The target was the ribonuclease P protein component from a Poribacteria bacterium.

Target sequence: MKYEKIRRGWQFEKVYKEGSKYSDDLFVLYALPNNTKEVRIGLTVTKKIGKSVQRNRIKRLIREAIRLTDGILPGNDIVVVARKSSAKLKCYQVKNSLNQLLRRAKLIET

Starting antibody Fv, numbered sequentially along its heavy (H:) and light (L:) chains: VH: QVQLVQSGAEVKKPGSSVKVSCKASGYDFTNYIINWVRQAPGQGLEWMGRVGVNRGFTDYAEKFKKRVTITADKSTSTAYMELSSLRSEDTAVYYCARAPLGHFPFDYWGQGTLVTVSS VL: EIVLTQSPDFQSVTPKEKVTITCSANSALYYMYWYQQKPDQSPKLWVHGTNKLESGVPSRFSGSGSGTDFTLTINSLEAEDAATYYCHHWGSLPFTFGGGTKVEIK

Here is the predicted structure of the unmutated complex.
Amino acid sequence: MKYEKIRRGWQFEKVYKEGSKYSDDLFVLYALPNNTKEVRIGLTVTKKIGKSVQRNRIKRLIREAIRLTDGILPGNDIVVVARKSSAKLKCYQVKNSLNQLLRRAKLIET
Amino acid sequence: QVQLVQSGAEVKKPGSSVKVSCKASGYDFTNYIINWVRQAPGQGLEWMGRVGVNRGFTDYAEKFKKRVTITADKSTSTAYMELSSLRSEDTAVYYCARAPLGHFPFDYWGQGTLVTVSS
Amino acid sequence: EIVLTQSPDFQSVTPKEKVTITCSANSALYYMYWYQQKPDQSPKLWVHGTNKLESGVPSRFSGSGSGTDFTLTINSLEAEDAATYYCHHWGSLPFTFGGGTKVEIK
Repeated sequence: MKYEKIRRGWQFEKVYKEGSKYSDDLFVLYALPNNTKEVRIGLTVTKKIGKSVQRNRIKRLIREAIRLTDGILPGNDIVVVARKSSAKLKCYQVKNSLNQLLRRAKLIET
Repeated sequence: QVQLVQSGAEVKKPGSSVKVSCKASGYDFTNYIINWVRQAPGQGLEWMGRVGVNRGFTDYAEKFKKRVTITADKSTSTAYMELSSLRSEDTAVYYCARAPLGHFPFDYWGQGTLVTVSS
Repeated sequence: EIVLTQSPDFQSVTPKEKVTITCSANSALYYMYWYQQKPDQSPKLWVHGTNKLESGVPSRFSGSGSGTDFTLTINSLEAEDAATYYCHHWGSLPFTFGGGTKVEIK
């Protein structure tokens, strides 16, 4: 699906500060209503997860999984934090994890 | 059962201060935001400010920013609102209300505390 | 600061008739919230997310709207619906309320 990016540090901090939180073994998902019609998504992959190449691969994998996800409800800022390396996983495995977190957050209709 | 129990009514003189308490029970106090809203006699609802209990943030309406202090004590599950330099127009019922993190509706309200400011 | 203007300030309505309450914002909002307050009681959350009724709210209530214009509707007024209704936003600080609409039974 089409979405906007969370780009600035203060946007991430607001979501961490005020957002609801859902987690599994791979990810923590934060969600905060943004009072617009947009879905905005930010990714956080810290250095403890791996080296630059691994972190970039994890980010691309998460972006692909989100792009393949249909029906994310508008009006929400969503931050996905990687808890451990998912670089070995296939996209459908990452998508399944993220979709379960989105369902728990009531951000997916289907 | 979720409860927010506020301190009793107060009569204050102009220029003094009031501190209203809001004791929470029946839920995890640290997962919520406590808001303060007042209502003057025969008037509407006016948002004053809030405190994020776990993450320790406060926000105040500009109108009250110089006179209001909102705090929370995790150990007693109690929020406080202190309003200083009281004027007669501060006569109102003061409510605390909780909001979940990531949601903004005030789903449970305290019973209200009447503060009367008169000479 | 976002200002919410409610209309009308007051309605006296014959039972079973339709009540329409409007809330206009000076800036676009995606969500609106509605509270019911009866005399000498605390407000109760009534409608959240513009159109989602809280648990226990009768189906004769509905919320709608987008942009700057939002509506709370009571299809067929019942005696227990006599109250003051407030709209409320979370668009930006401060989180202001509308001025209220008092609904009475004629």

All structures, and all verdicts on whether binding rose, fell or held, came from computation rather than measurement.

The first candidate combined R to I at position H:50, in CDR-H2, with L to D at position H:101, in CDR-H3. The starting design, its parent, could not be placed reliably on the target, so neither residue had known contacts. With this pair, the binder ended up with worse predicted binding. Its placement was also uncertain, and the removal of a positive charge could not be separated from the addition of a negative one.

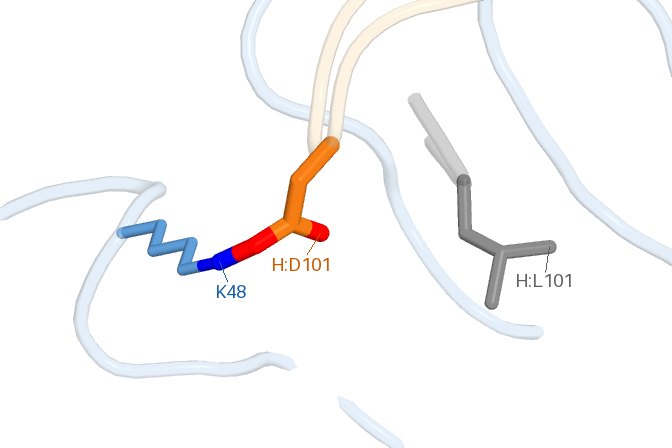
L to D at H:101 near target K48, with the old binder laid onto the new pose, the old side chain gray, the new one orange and target residues blue. Throughout, dashed lines are the polar contacts of just the one model drawn; the text goes by what most predictions agree on, which may be fewer bonds.

Next came F to D at position H:57, a CDR-H2 residue with no established partner. For this substitution, predicted binding was lower. Trading an aromatic ring for a small acid produced no dependable pose, and the starting design remained the parent.

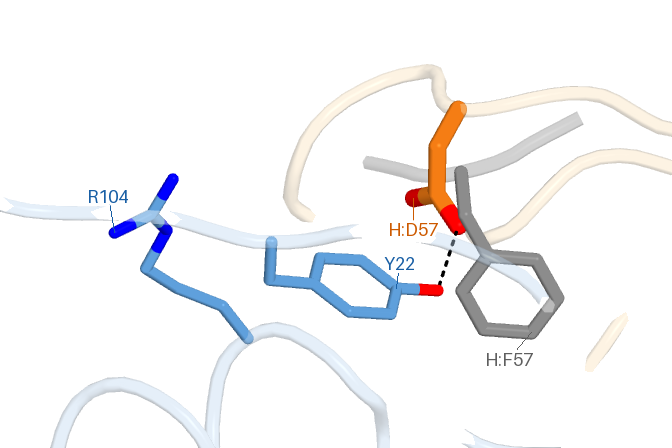
F to D at H:57 near target Y22 and R104, with the old binder superimposed on the new pose.

F to L at position H:57 was then paired with F to L at position H:104, in CDR-H3. Neither ring had known contacts. Compared with the parent, the pair was predicted to reduce affinity. Leucine kept both sites hydrophobic but lacked a flat aromatic face, though no trustworthy complex showed whether that mattered.

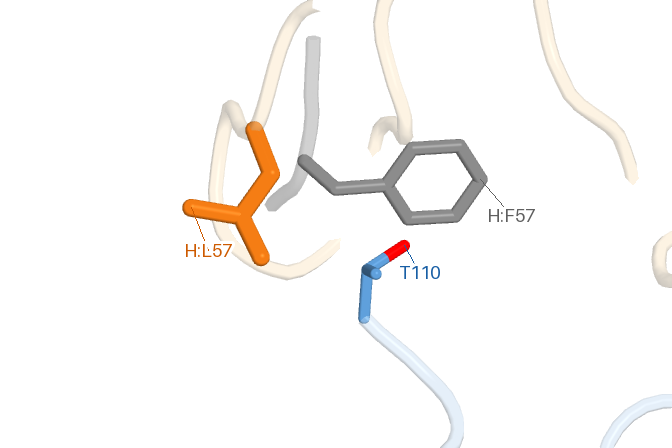
F to L at H:57 near target T110, with the old binder overlaid on the new pose.

Another candidate joined R to Y at position H:55, in CDR-H2, with G to L at position L:91, in CDR-L3, both without assigned contacts. The short version was likely worse binding. The pose stayed unresolved, and either the lost charge or the added bulk could have been responsible.

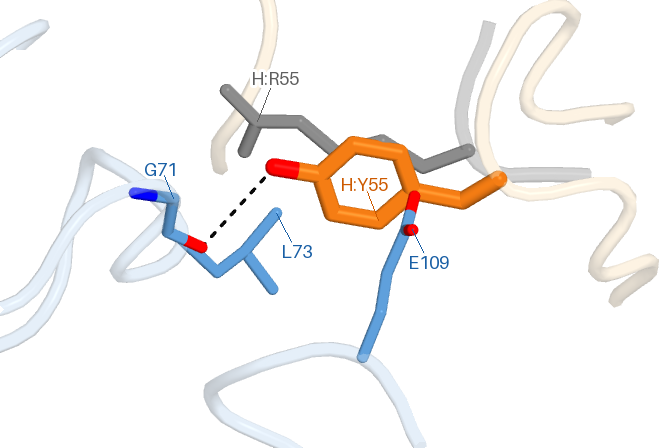
R to Y at H:55 near target G71, L73 and E109, with the old binder laid onto the new pose.

F to T at position H:57 replaced the same unplaced ring with a small polar side chain. Against the target, this form was predicted to perform worse than the parent. No contacts could be trusted to explain why.

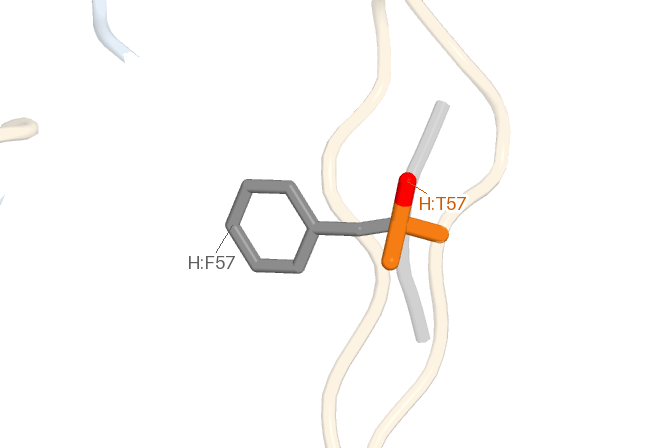
F to T at H:57, with the old binder overlaid on the new pose and no target residue close enough to draw.

In CDR-L1, Y to H at position L:30 came with Y to F at position L:31. What the tyrosines touched was unknown. As for these substitutions, the binder ended up binding worse in the model. Both kept a ring and gave up a hydroxyl, but the placement was too doubtful to connect that to the result.

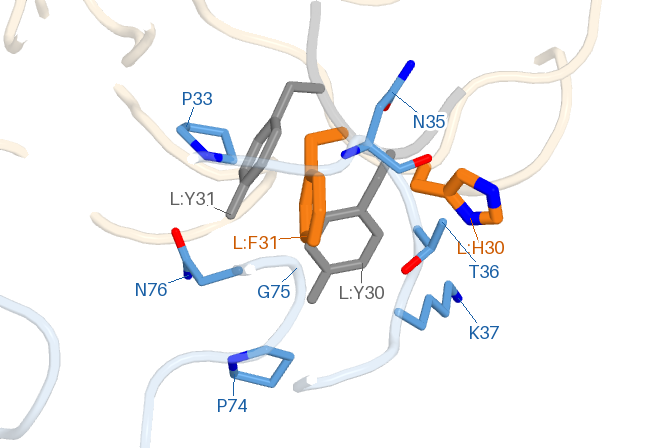
Y to H at L:30 and Y to F at L:31, with target P33, N35 to K37 and P74 to N76.

G to N at position H:102 added a side chain to CDR-H3, where the glycine had no defined contacts. For this candidate, computed binding was lower, again without a settled pose. Glycine permits backbone shapes that most residues resist, so the loop may have needed that freedom.

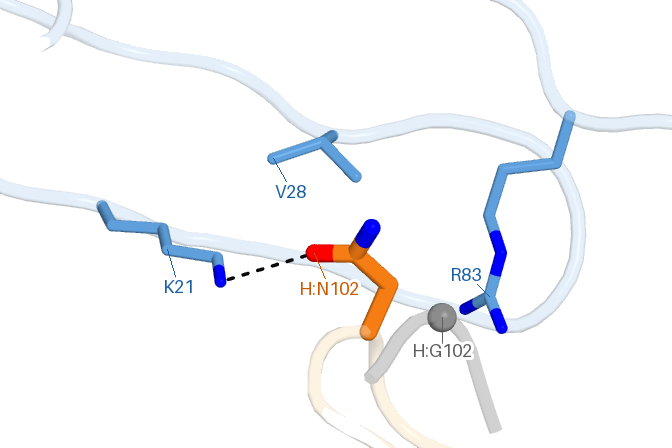
G to N at H:102 near target K21, V28 and R83, with the old binder superimposed on the new pose.

R to F at position H:55 was tested alone, the arginine's partners still unknown. Relative to the parent, it was predicted to reduce affinity. The pose remained unreliable, although this and the earlier tyrosine candidate hinted that a large aromatic ring did not help here.

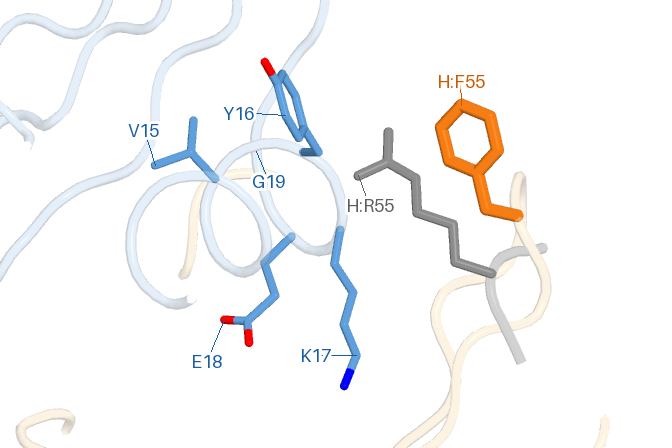
R to F at H:55, with target V15, Y16, K17, E18 and G19.

F to G at position H:57 removed that side chain entirely, its contacts still undetermined. In short, binding was likely worse. No credible complex emerged, but glycine, threonine and aspartate had each lost as single substitutions, suggesting that the ring had value.

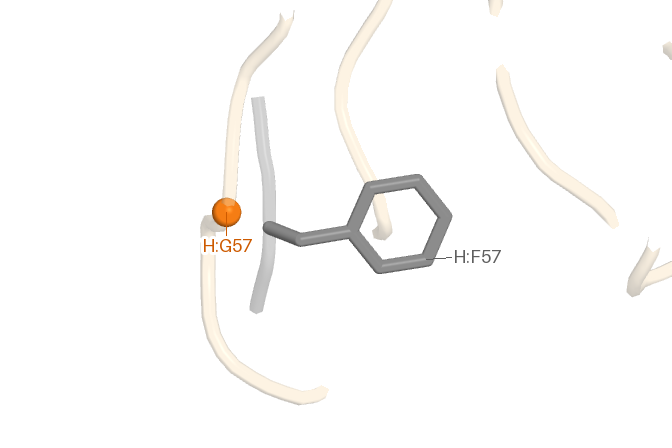
F to G at H:57, with the old binder laid onto the new pose and no target residue within drawing range.

L to S at position L:29 changed a CDR-L1 residue with no known target partner. The serine form was expected to bind less well than the parent and could not be positioned with confidence. The leucine may have supported the loop from within.

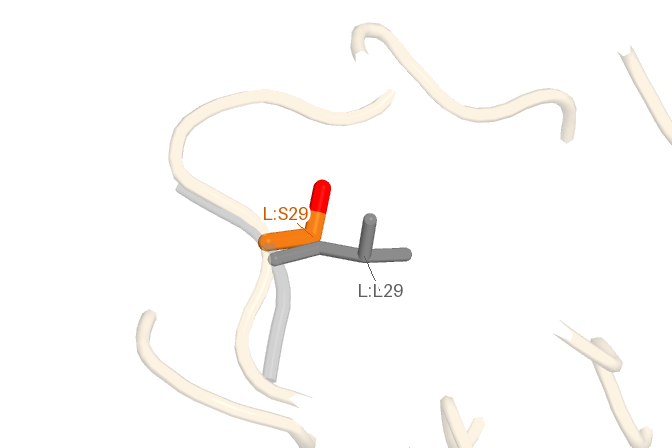
L to S at L:29, with the old binder overlaid on the new pose and no target residue near enough to show.

F to P at position H:57 was combined with G to S at position H:102, neither having mapped contacts. With these two, the binder ended up with weaker predicted binding and an uncertain orientation. Both substitutions restricted backbone freedom, but their effects could not be told apart.

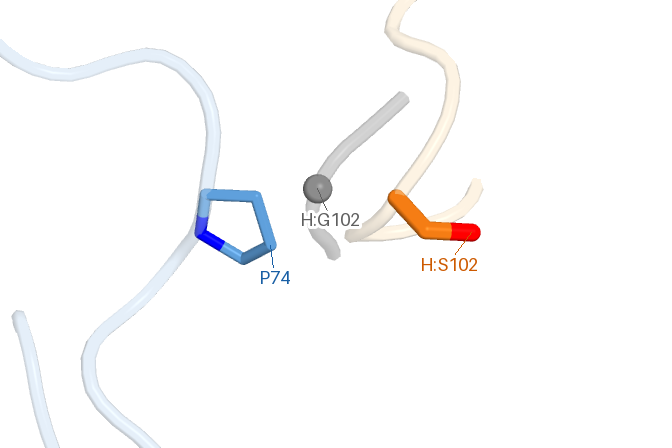
G to S at H:102 near target P74, with the old binder superimposed on the new pose.

L to R at position L:29 and Y to D at position L:31 put opposite charges into CDR-L1, at sites whose contacts were unknown. For this pair, modelled binding was lower. No reliable interface explained the result, and the starting design was still the parent.

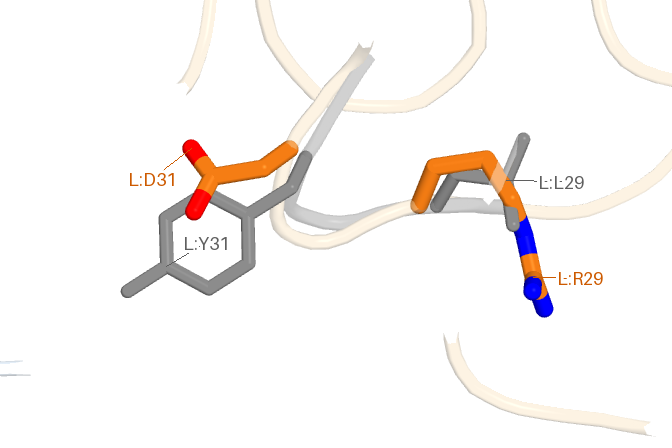
Y to D at L:31 and L to R at L:29, with the old binder laid onto the new pose and no target residue close enough to draw.

Y to R at position L:31 was then paired with E to A at position L:54, in CDR-L2. Neither original residue had an identifiable partner. Compared with the parent, this candidate was predicted to enhance affinity greatly, and it became the new parent.

The Fv now had a credible pose. L:R31 lay against target P33 and G75 and hydrogen-bonded to the backbone of target N34 and G75, while L:A54 made no consistent target contact. Arginine's long side chain and multiple hydrogen-bond donors suit exposed backbone carbonyls, so it plausibly anchored these two target loops. Neither substitution was tested alone, however, so the credit belonged to the pair.

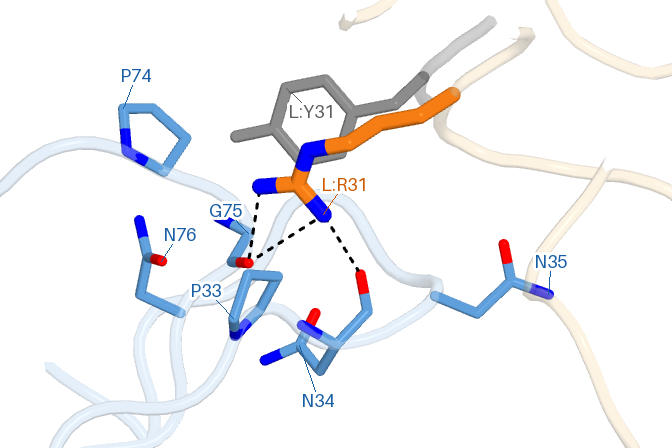
Y to R at L:31, with target P33, N34, N35, P74, G75 and N76.

P to E at position H:105 altered a CDR-H3 residue that did not consistently touch the target. The verdict was likely better binding, and the substitution was carried forward. The glutamate made no lasting target contact either, and H:R55 lost a hydrogen bond to the backbone of target G19, so contacts did not explain the gain. Removing proline may have relaxed the loop, or the acid may have suited a target rich in lysine and arginine.

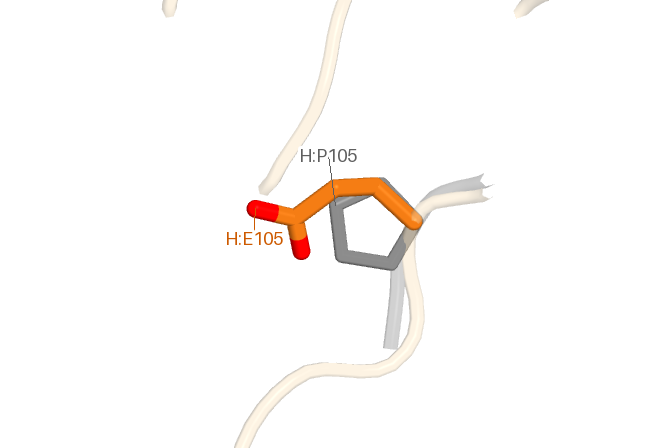
P to E at H:105, with no target residue close enough to draw.

D to T at position H:28, in CDR-H1, changed another residue without persistent target contacts. Against the target, this form was predicted to perform far worse than the parent, so the aspartate stayed. Threonine formed no stable contact either, leaving the large drop unexplained by the interface. A role for the aspartate in loop shape or long-range attraction was possible.

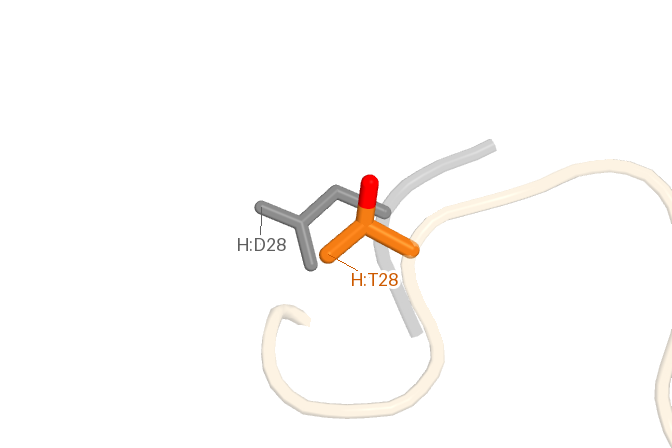
D to T at H:28, with no target residue within drawing range.

R to H at position H:55 came with W to V at position L:90, in CDR-L3. The arginine formed a salt bridge with target E13 and rested against target K17, whereas the tryptophan had no regular target contact. With this pair, the binder ended up with better predicted binding, and both substitutions were kept.

H:H55 still met target K17 but lacked the salt bridge, and L:V90 stayed out of steady contact. A compact, mostly neutral histidine may have sat more comfortably beside lysine than arginine did, or the smaller valine may have let nearby loops settle. The paired change could not distinguish these explanations.

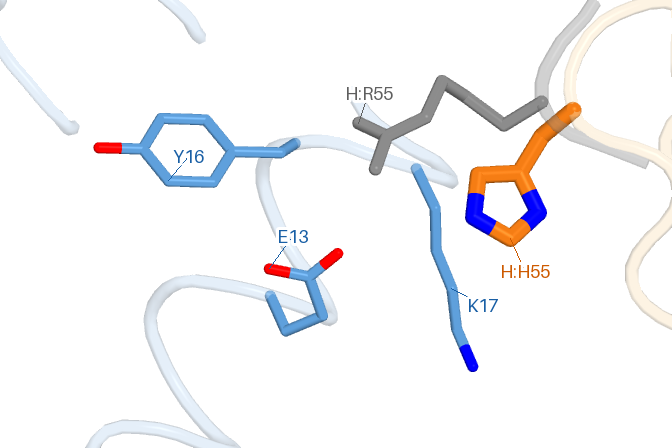
R to H at H:55, with target E13, Y16 and K17.

That candidate was the best overall, with a confidently modelled interface and far better predicted binding than the start. It carried H:H55, H:E105, L:R31, L:A54 and L:V90.

Final design: VH: QVQLVQSGAEVKKPGSSVKVSCKASGYDFTNYIINWVRQAPGQGLEWMGRVGVNHGFTDYAEKFKKRVTITADKSTSTAYMELSSLRSEDTAVYYCARAPLGHFEFDYWGQGTLVTVSS VL: EIVLTQSPDFQSVTPKEKVTITCSANSALYRMYWYQQKPDQSPKLWVHGTNKLASGVPSRFSGSGSGTDFTLTINSLEAEDAATYYCHHVGSLPFTFGGGTKVEIK

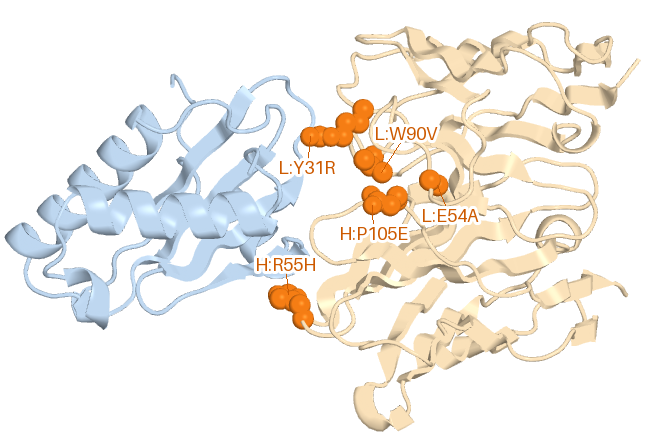
The whole final complex, with the target pale blue, the binder pale orange and side chains that differ from the start as orange spheres.

The predictions favored a binder that gripped two neighboring patches. At the target's helical K17 and E18, they favored a positive H:R50 for a salt bridge with E18, hydrophobic H:L101 against E18, aromatic H:F57 against both residues and H:H55 beside K17. Glycine at H:102 supplied a backbone-to-backbone hydrogen bond with E18. The salt bridge to target E13 appeared dispensable.

At the second patch, the favored design set aromatic H:F104 against target L32 and P33, and spread the ring of L:Y30 across target N35, T36, K37, P74 and G75. The backbones of L:A28 and L:Y30 hydrogen-bonded to target N35, while L:R31 provided a long donor side chain for the backbone of target N34 and G75.

Away from the contacts, the predictions favored glutamate over proline at H:105 and strongly disfavored replacing H:D28 with threonine. They also argued against small or polar residues at H:57, asparagine at H:102 and serine at L:29, though those warnings came from uncertain poses and deserved less weight.